Mutating an antibody Fv against a DUF4224 domain-containing protein

Target, the DUF4224 domain-containing protein from Alcaligenaceae: MPETSILLKRPELEELTGTKQPLRMAAWLERRHWVYEPPERRGEIPKVSRQHFEDRMSGKSTTPRRSGPRVDFFLTS

Starting Fv, with heavy chain (HC) and light chain (LC) each numbered sequentially: VH: EVKLQESGGGLVQPGGSMKLSCVASGFTFSEQEMSWVRQSPEKGLEWVAEIDNKAQDYATHYAESVKGKFIISRDDSKSRLYLQMNSLRAEDTGIYYCVLHDDDGGGIEYWGQGTSVTVSS VL: DIQLTQSPAFMAASPGEKVTITCSVSSSVKYSFFHWYQQKSETSPKPWIYGTSNLASGVPVRFSGSGSGTSYSLTISSMEAEDAATYYCQQNIDYPYTFGGGTKLEIK

Structure prediction before any mutation:
Amino acid sequence: MPETSILLKRPELEELTGTKQPLRMAAWLERRHWVYEPPERRGEIPKVSRQHFEDRMSGKSTTPRRSGPRVDFFLTS
Amino acid sequence: EVKLQESGGGLVQPGGSMKLSCVASGFTFSEQEMSWVRQSPEKGLEWVAEIDNKAQDYATHYAESVKGKFIISRDDSKSRLYLQMNSLRAEDTGIYYCVLHDDDGGGIEYWGQGTSVTVSS
Amino acid sequence: DIQLTQSPAFMAASPGEKVTITCSVSSSVKYSFFHWYQQKSETSPKPWIYGTSNLASGVPVRFSGSGSGTSYSLTISSMEAEDAATYYCQQNIDYPYTFGGGTKLEIK
């Protein structure tokens, strides 16, 4: 397996969110209640930890302080 | 230099139809999502619809007030954005702008000059 | 739908006066998805402040933006005649994207 980083890489975010635009990636994450840090500069991708991504894929509850729609669709597909 | 030029507005009776067009230049049109925003004295600025690029399967989104009445579309070979407006009512009166968001997908960076639509009997 | 409420709807200010325009948002938004536009008579809106606090190209430094969550503001540190315009706030975090009702700012 390739070495994994602490944060999701651009291709992984593109695949997850279905967009190449950083602020549209961030909007996708926000609407689905992911934990992320927004981009700070033009062209910068949102920061999503790999652990958080893996927890969402396993079906663990990772929504920090909000109730809302389930966002674990990768586990159901 | 980005340019957006709307056309196709005018006077139309309630229940009528009209198709707006926007000619775009100065950027790679086929790679960008495109949107329509309208403005009226009563409601101010109102986002109307958005169509994504081919890589996003031309996904569309509509304001609830126009869903089922308006159809956004695009022709990438001609760098044109369209808005088919059906079942028009007085509240659809306004200036319709073709807009382009910034490269990151954030705020609107460019606005066309607008085309005026008046729905009146 | 996320509603944006601007206050005041109308305001007049003398040259040199500090101006603050506010926008309340019905649900919390992140700062990257909140924007301001300026519109003068007979023209299209222009990008003015994007991502809450970043000035668009050509915007004078006397303008600033701030806010978080549900409360945002646009401030002019010292009013000038050319600042008379209508200002609109906008969010684009979730569909439908929505605008505030506008604030018409006039010079006294």

All structures and outcomes here were computed rather than measured, with a model judging how each mutation would affect binding.

1. HC Gly106→Phe / LC Asp94→Gln scored above the starting design and became the template, the design on which further mutations were made. In CDR-H3, Gly106 had only grazed target Leu23, whereas the phenyl ring lay against target Leu23, Pro39, Arg41 and Arg42. Gln94, in CDR-L3, gave up the aspartate's contact with target Arg31, while LC Tyr31 and Asn54 reached target Glu40. Covering leucine, proline and arginine stems with a ring seems the likelier benefit, but neither mutation was tested alone.

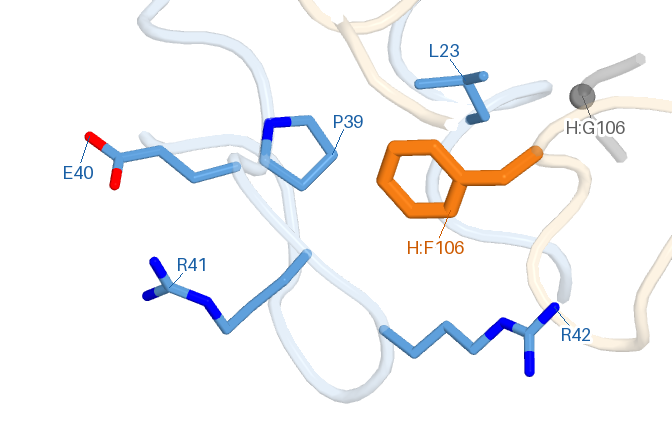
HC Gly106→Phe beside target Leu23, Pro39, Arg41 and Arg42, with the old side chain gray, the new one orange and target residues blue. The close-ups each come from a single predicted structure, whose polar contacts are dashed; the text counts only contacts that most of the models share.

2. With HC Gly105→Asp, the candidate scored far below the template. This CDR-H3 glycine had lightly touched target Gln21 and Leu23, and the aspartate version could not be placed reliably on the target. The loop may need glycine's small size or backbone freedom here.

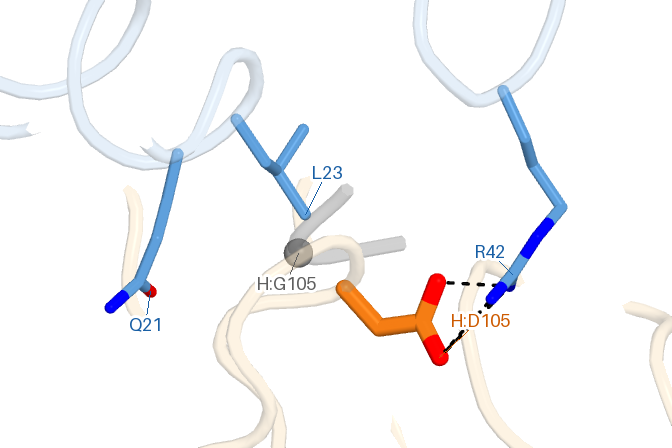
HC Gly105→Asp near target Gln21, Leu23 and Arg42.

3. HC Glu33→Asp / LC Ile93→Leu scored above the template, and both mutations were carried forward. The shorter CDR-H1 acid kept the salt bridge to target Arg24 but lost its packing there and its hydrogen bond to target Gln21. Leu93, in CDR-L3, rested on target Glu30 as isoleucine had, and LC Lys30 traded packing on target Tyr36 for packing on that glutamate. These shifts did not clearly explain the gain.

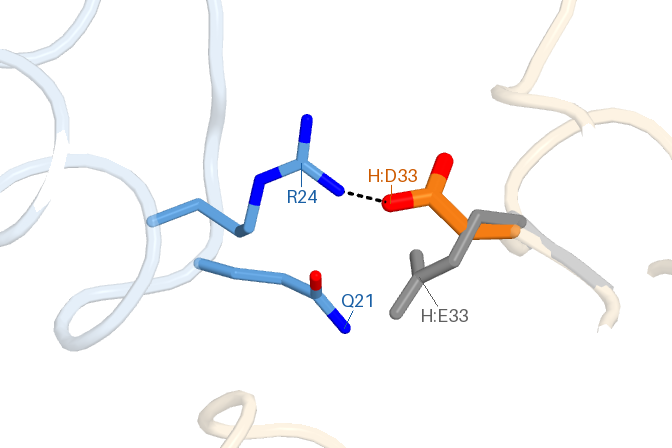
HC Glu33→Asp with target Gln21 and Arg24, the old binder laid onto the new pose.

4. HC Asp104→Gln scored far below the template. Like the aspartate, glutamine at this CDR-H3 position sat against target Pro22 and Arg42 and hydrogen-bonded to the backbones of target Leu23 and Gly43. Its neighbours shifted, however: HC Asp102 stopped packing on target Arg42 and HC Phe106 left target Pro39, although HC Asp103 gained a salt bridge to that arginine. The longer side chain may have unseated the loop.

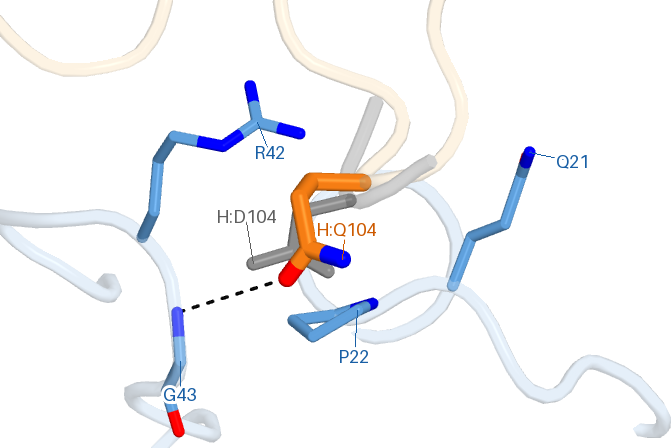
HC Asp104→Gln among target Gln21, Pro22, Arg42 and Gly43.

5. Adding a hydroxyl through HC Phe106→Tyr gave a candidate that scored below the template. Tyrosine still covered target Leu23, Arg41 and Arg42 and added a hydrogen bond to the Arg41 backbone. It lost target Pro39, though, and LC Tyr50 came off target Arg41. A plain nonpolar ring apparently fitted this patch better.

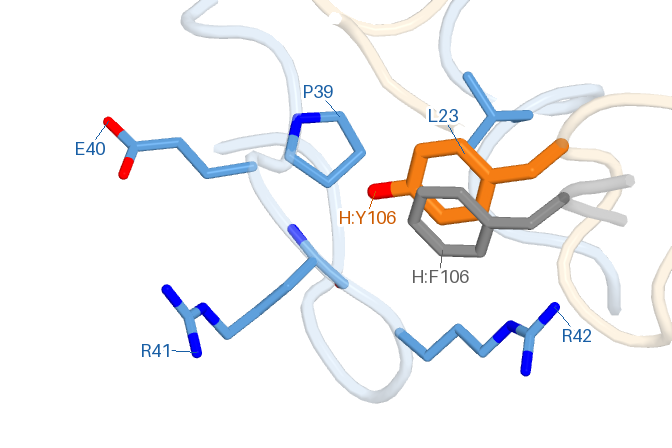
HC Phe106→Tyr next to target Leu23, Pro39, Arg41 and Arg42.

6. LC Val29→Ile scored above the template and replaced it. Neither residue made steady contact with the target from this CDR-L1 position. Next door, LC Lys30 regained target Tyr36, while HC Glu109 formed a salt bridge with target Arg42 and the HC Asp103 backbone hydrogen-bonded to target Gln21. The effect was presumably indirect, perhaps because the extra carbon supported the loop from beneath.

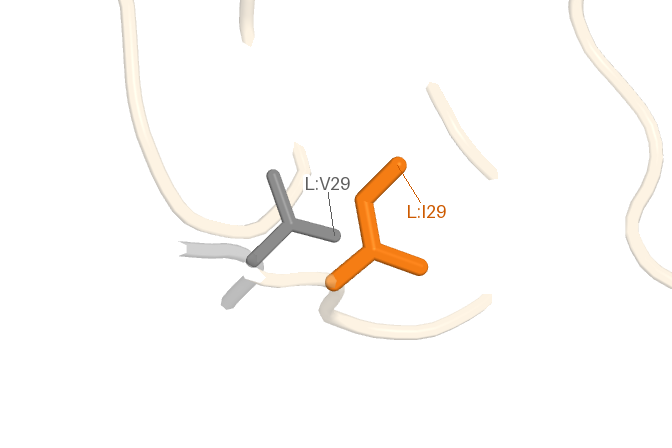
LC Val29→Ile, with no target residue close enough to be drawn.

7. The pair HC Gln32→Tyr / HC Asp104→Gln scored far below the template. Tyr32, in CDR-H1, reached target Gln21, where glutamine had made no steady contact. Gln104 again preserved the aspartate's contacts, but target Arg42 lost both the HC Phe106 ring and the HC Glu109 salt bridge. Since Gln104 had already been costly alone, little could be concluded about the tyrosine.

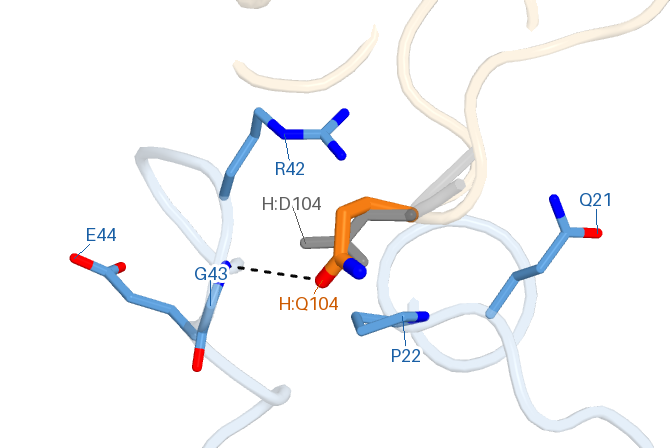
HC Asp104→Gln with target Gln21, Pro22, Arg42, Gly43 and Glu44.

8. In CDR-L1, LC Lys30→Pro / LC Ser32→Thr scored below the template. Lysine had formed a salt bridge with target Glu30 and stretched across target Tyr36 and Pro38, whereas proline merely rested on the glutamate. Thr32 kept serine's hydrogen bond to the target Pro39 backbone and added packing on target Leu23 and Pro38. Losing lysine's charge and reach plausibly outweighed that addition, though the mutations were not separated.

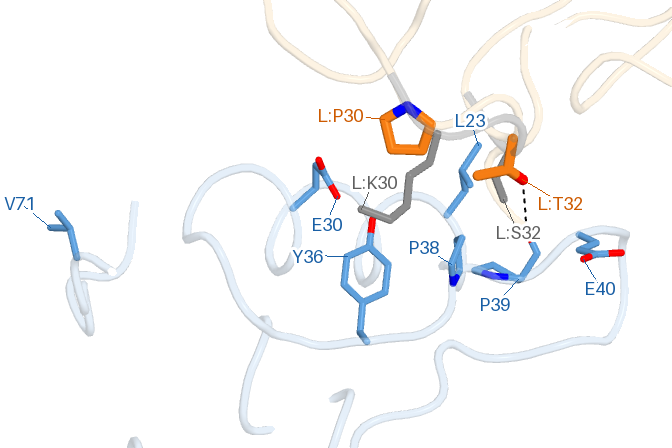
LC Lys30→Pro / LC Ser32→Thr facing target Leu23, Glu30, Tyr36, Pro38 and Pro39.

9. HC Asp33→Ser / HC Asp103→Ser scored about level with the template, which stayed in place. By this stage Asp33 only brushed target Gln21, and Ser33 made no steady contact. In CDR-H3, Asp103 had bonded to the same glutamine through its backbone, while Ser103 just skimmed it. Neither acid was using its charge in a contact, which may be why both could go.

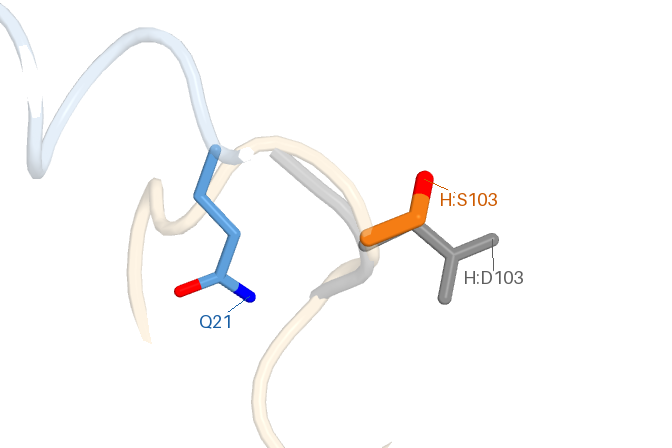
HC Asp103→Ser beside target Gln21.

10. Combining HC Asp104→Glu / LC Tyr50→Arg produced a candidate that scored far below the template. Glutamate retained the aspartate's charge and contacts, yet HC Asp102 and Phe106 no longer packed on target Arg42. The framework residue Tyr50 had lain against target Arg41 and Arg42, and its replacement made no steady contact. Extra length at HC 104 and a positive charge facing arginines were both plausible causes.

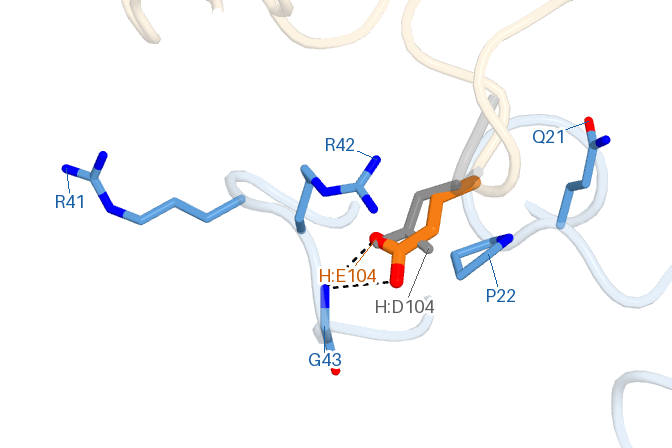
HC Asp104→Glu near target Gln21, Pro22, Arg41, Arg42 and Gly43.

11. HC Asp104→Leu / HC Gly105→Ser scored far below the template. Aspartate had fitted against target Pro22, Leu23, Arg42 and Gly43, with the glycine close to target Gln21, Leu23 and Arg24. The mutant's placement was too uncertain for its contacts to be read. Both positions had already been sensitive to added bulk, so either mutation could have been responsible.

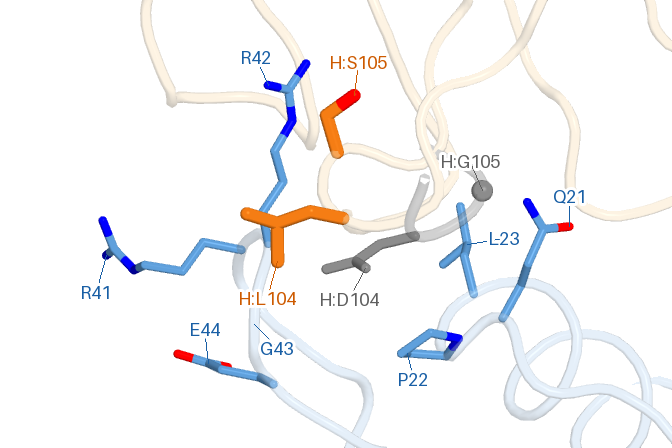
HC Asp104→Leu / HC Gly105→Ser laid onto the earlier design's pose, with target Gln21, Pro22, Leu23, Arg42 and Gly43.

12. The candidate carrying HC Asp103→Glu / HC Phe106→Ile scored far below the template. No dependable pose emerged to compare with Asp103's backbone bond to target Gln21 or the ring's spread over target Leu23, Pro39, Arg41 and Arg42. HC 103 had tolerated serine, so suspicion fell on isoleucine, which lacks a broad flat face. A penalty from the longer acid could not be excluded.

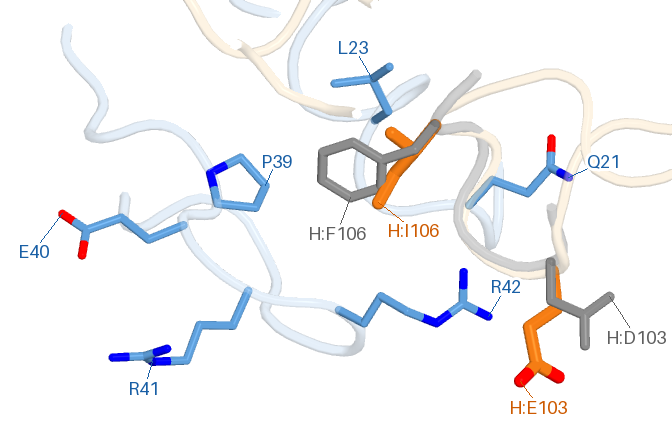
HC Asp103→Glu / HC Phe106→Ile with target Gln21, Leu23, Pro39, Arg41 and Arg42.

13. LC Tyr50→Phe / LC Tyr97→Asn scored far below the template. Despite keeping a ring, Phe50 did not hold tyrosine's contacts with target Arg41 and Arg42, and LC Asn54 lost its hydrogen bond to Arg41. In CDR-L3, Tyr97 had hydrogen-bonded to target Arg24, which the shorter asparagine did not reach. Either tyrosine, or both, may have been important for holding these arginines.

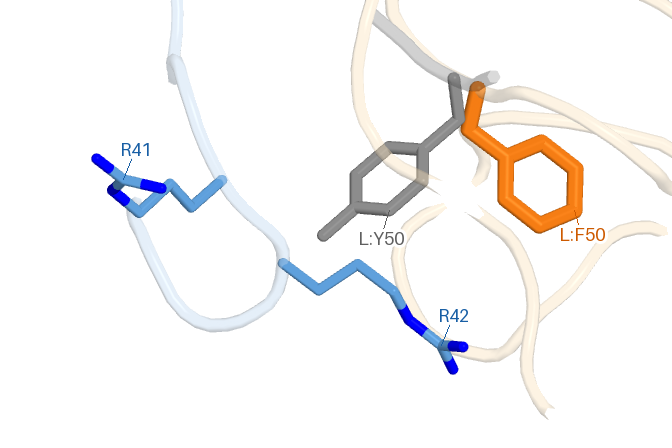
LC Tyr50→Phe beside target Arg41 and Arg42.

14. With HC Gly105→Thr / HC Phe106→Tyr, the candidate scored far below the template. Threonine only grazed target Leu23 and Arg42. The ring stayed on Leu23 but left target Pro39, Arg41 and Arg42 for target Gln21 and Arg24, hydrogen-bonding to the latter. HC Asp104 also lost target Pro22. Tyrosine alone had been milder on an earlier template, suggesting that threonine reshaped the loop.

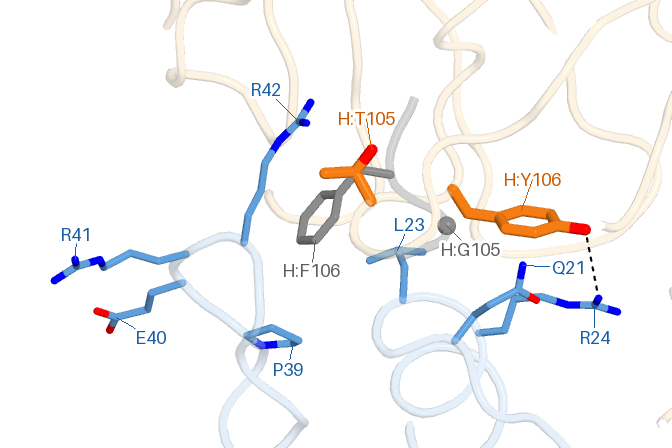
HC Gly105→Thr / HC Phe106→Tyr among target Gln21, Leu23, Arg24, Pro39, Arg41 and Arg42.

15. LC Asn54→Phe / LC Leu93→Asp scored far below the template, and where it sat on the target was uncertain. Asn54, in CDR-L2, had hydrogen-bonded to target Arg41 and the target Glu40 backbone, which a phenyl ring cannot do. Leu93 had covered target Ala27 and Glu30, with a backbone bond to target Arg31. Aspartate there would put like charges together, so both mutations looked chemically unsuitable.

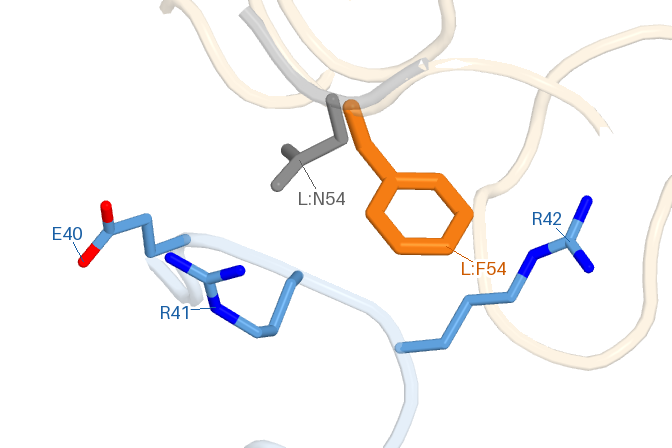
LC Asn54→Phe laid onto the earlier design's pose, with target Glu40, Arg41 and Arg42.

16. Tried alone on the template containing LC Ile29, HC Asp104→Gln again scored far below it. The position's own contacts survived, while HC Asp102 lost its packing on target Arg42 and HC Phe106 slipped off target Pro39. HC Asp103 exchanged its bond to target Gln21 for a salt bridge to target Arg42. The repeat suggested that keeping a residue's contacts is insufficient when its neighbours are disturbed.

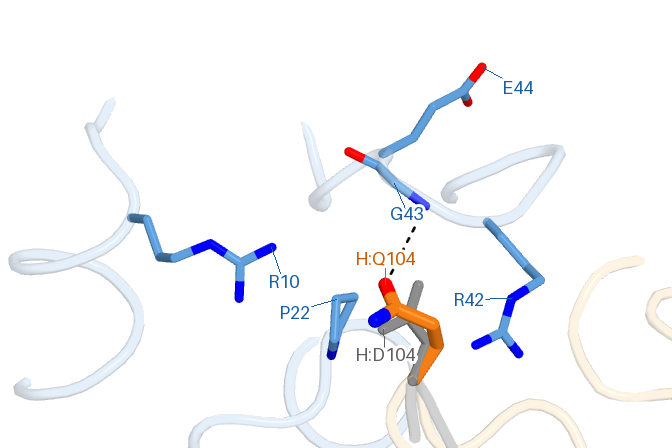
HC Asp104→Gln with target Pro22, Arg42, Gly43 and Glu44.

17. LC Ser32→Gly / LC Asn92→Phe scored far below the template and yielded no trustworthy pose. Ser32 had hydrogen-bonded to the target Pro39 backbone, and Asn92, in CDR-L3, had bonded to target Arg24 through its own backbone. Glycine removed a hydroxyl and may have loosened CDR-L1, while phenylalanine may have crowded the interface. Their shares of the loss were unresolved.

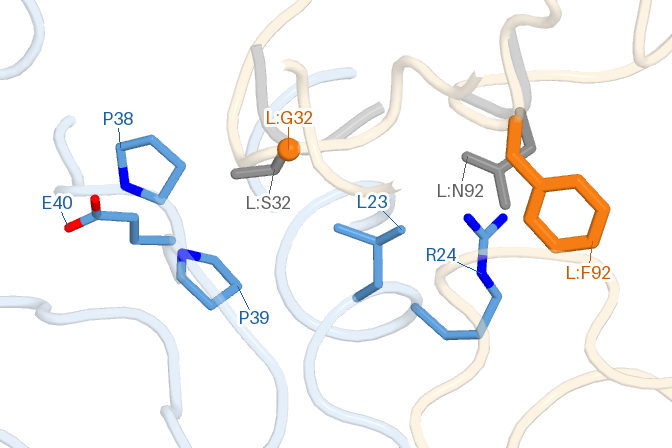
LC Ser32→Gly / LC Asn92→Phe laid onto the earlier design's pose, near target Leu23, Arg24, Pro38 and Pro39.

Candidate 6 was the best overall, scoring far above the starting design with a confidently predicted interface. It carried HC Glu33→Asp / HC Gly106→Phe / LC Val29→Ile / LC Ile93→Leu / LC Asp94→Gln.

Final sequence: VH: EVKLQESGGGLVQPGGSMKLSCVASGFTFSEQDMSWVRQSPEKGLEWVAEIDNKAQDYATHYAESVKGKFIISRDDSKSRLYLQMNSLRAEDTGIYYCVLHDDDGFGIEYWGQGTSVTVSS VL: DIQLTQSPAFMAASPGEKVTITCSVSSSIKYSFFHWYQQKSETSPKPWIYGTSNLASGVPVRFSGSGSGTSYSLTISSMEAEDAATYYCQQNLQYPYTFGGGTKLEIK

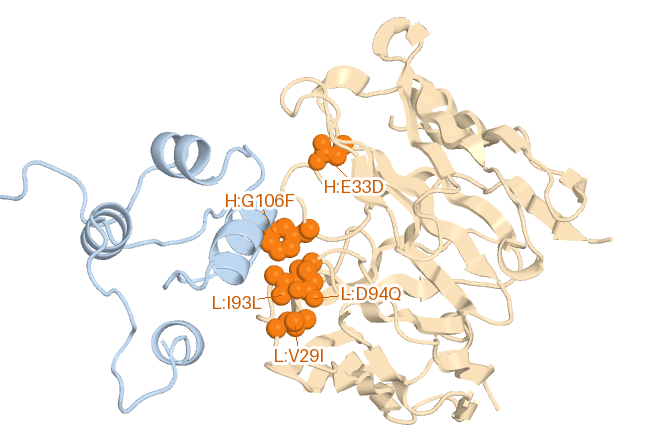
The whole final complex, with the target pale blue, the binder pale orange and side chains that differ from the start as orange spheres.

The predictions favored a binder that gripped both the target's helix around Leu23 to Arg31 and its loop from Pro38 to Gly43. In CDR-H3, that meant a short acid at HC 104, glycine at HC 105 and a plain phenyl ring at HC 106, spanning target Leu23, Pro39, Arg41 and Arg42. HC Asp102 and Glu109 supplied negative charge to target Arg42, though neither was mutated.

On the light chain, the favored design had isoleucine supporting CDR-L1 at LC 29, a long positive side chain at LC 30 for target Glu30, and nonpolar LC Phe33 and Leu93 on the helix. Small hydrogen-bonding residues at LC 32 and 54 met the target loop, while LC Tyr50, Asn92 and Tyr97 engaged the target's arginines. Apart from LC 29, these preferences rested on paired mutations or on contacts alone.

The predictions argued most strongly against enlarging HC 104 or adding a side chain at HC 105. They also disfavored a hydroxyl on the HC 106 ring and, less certainly, positive charge facing target Arg41 and Arg42 or an acid beside target Glu30.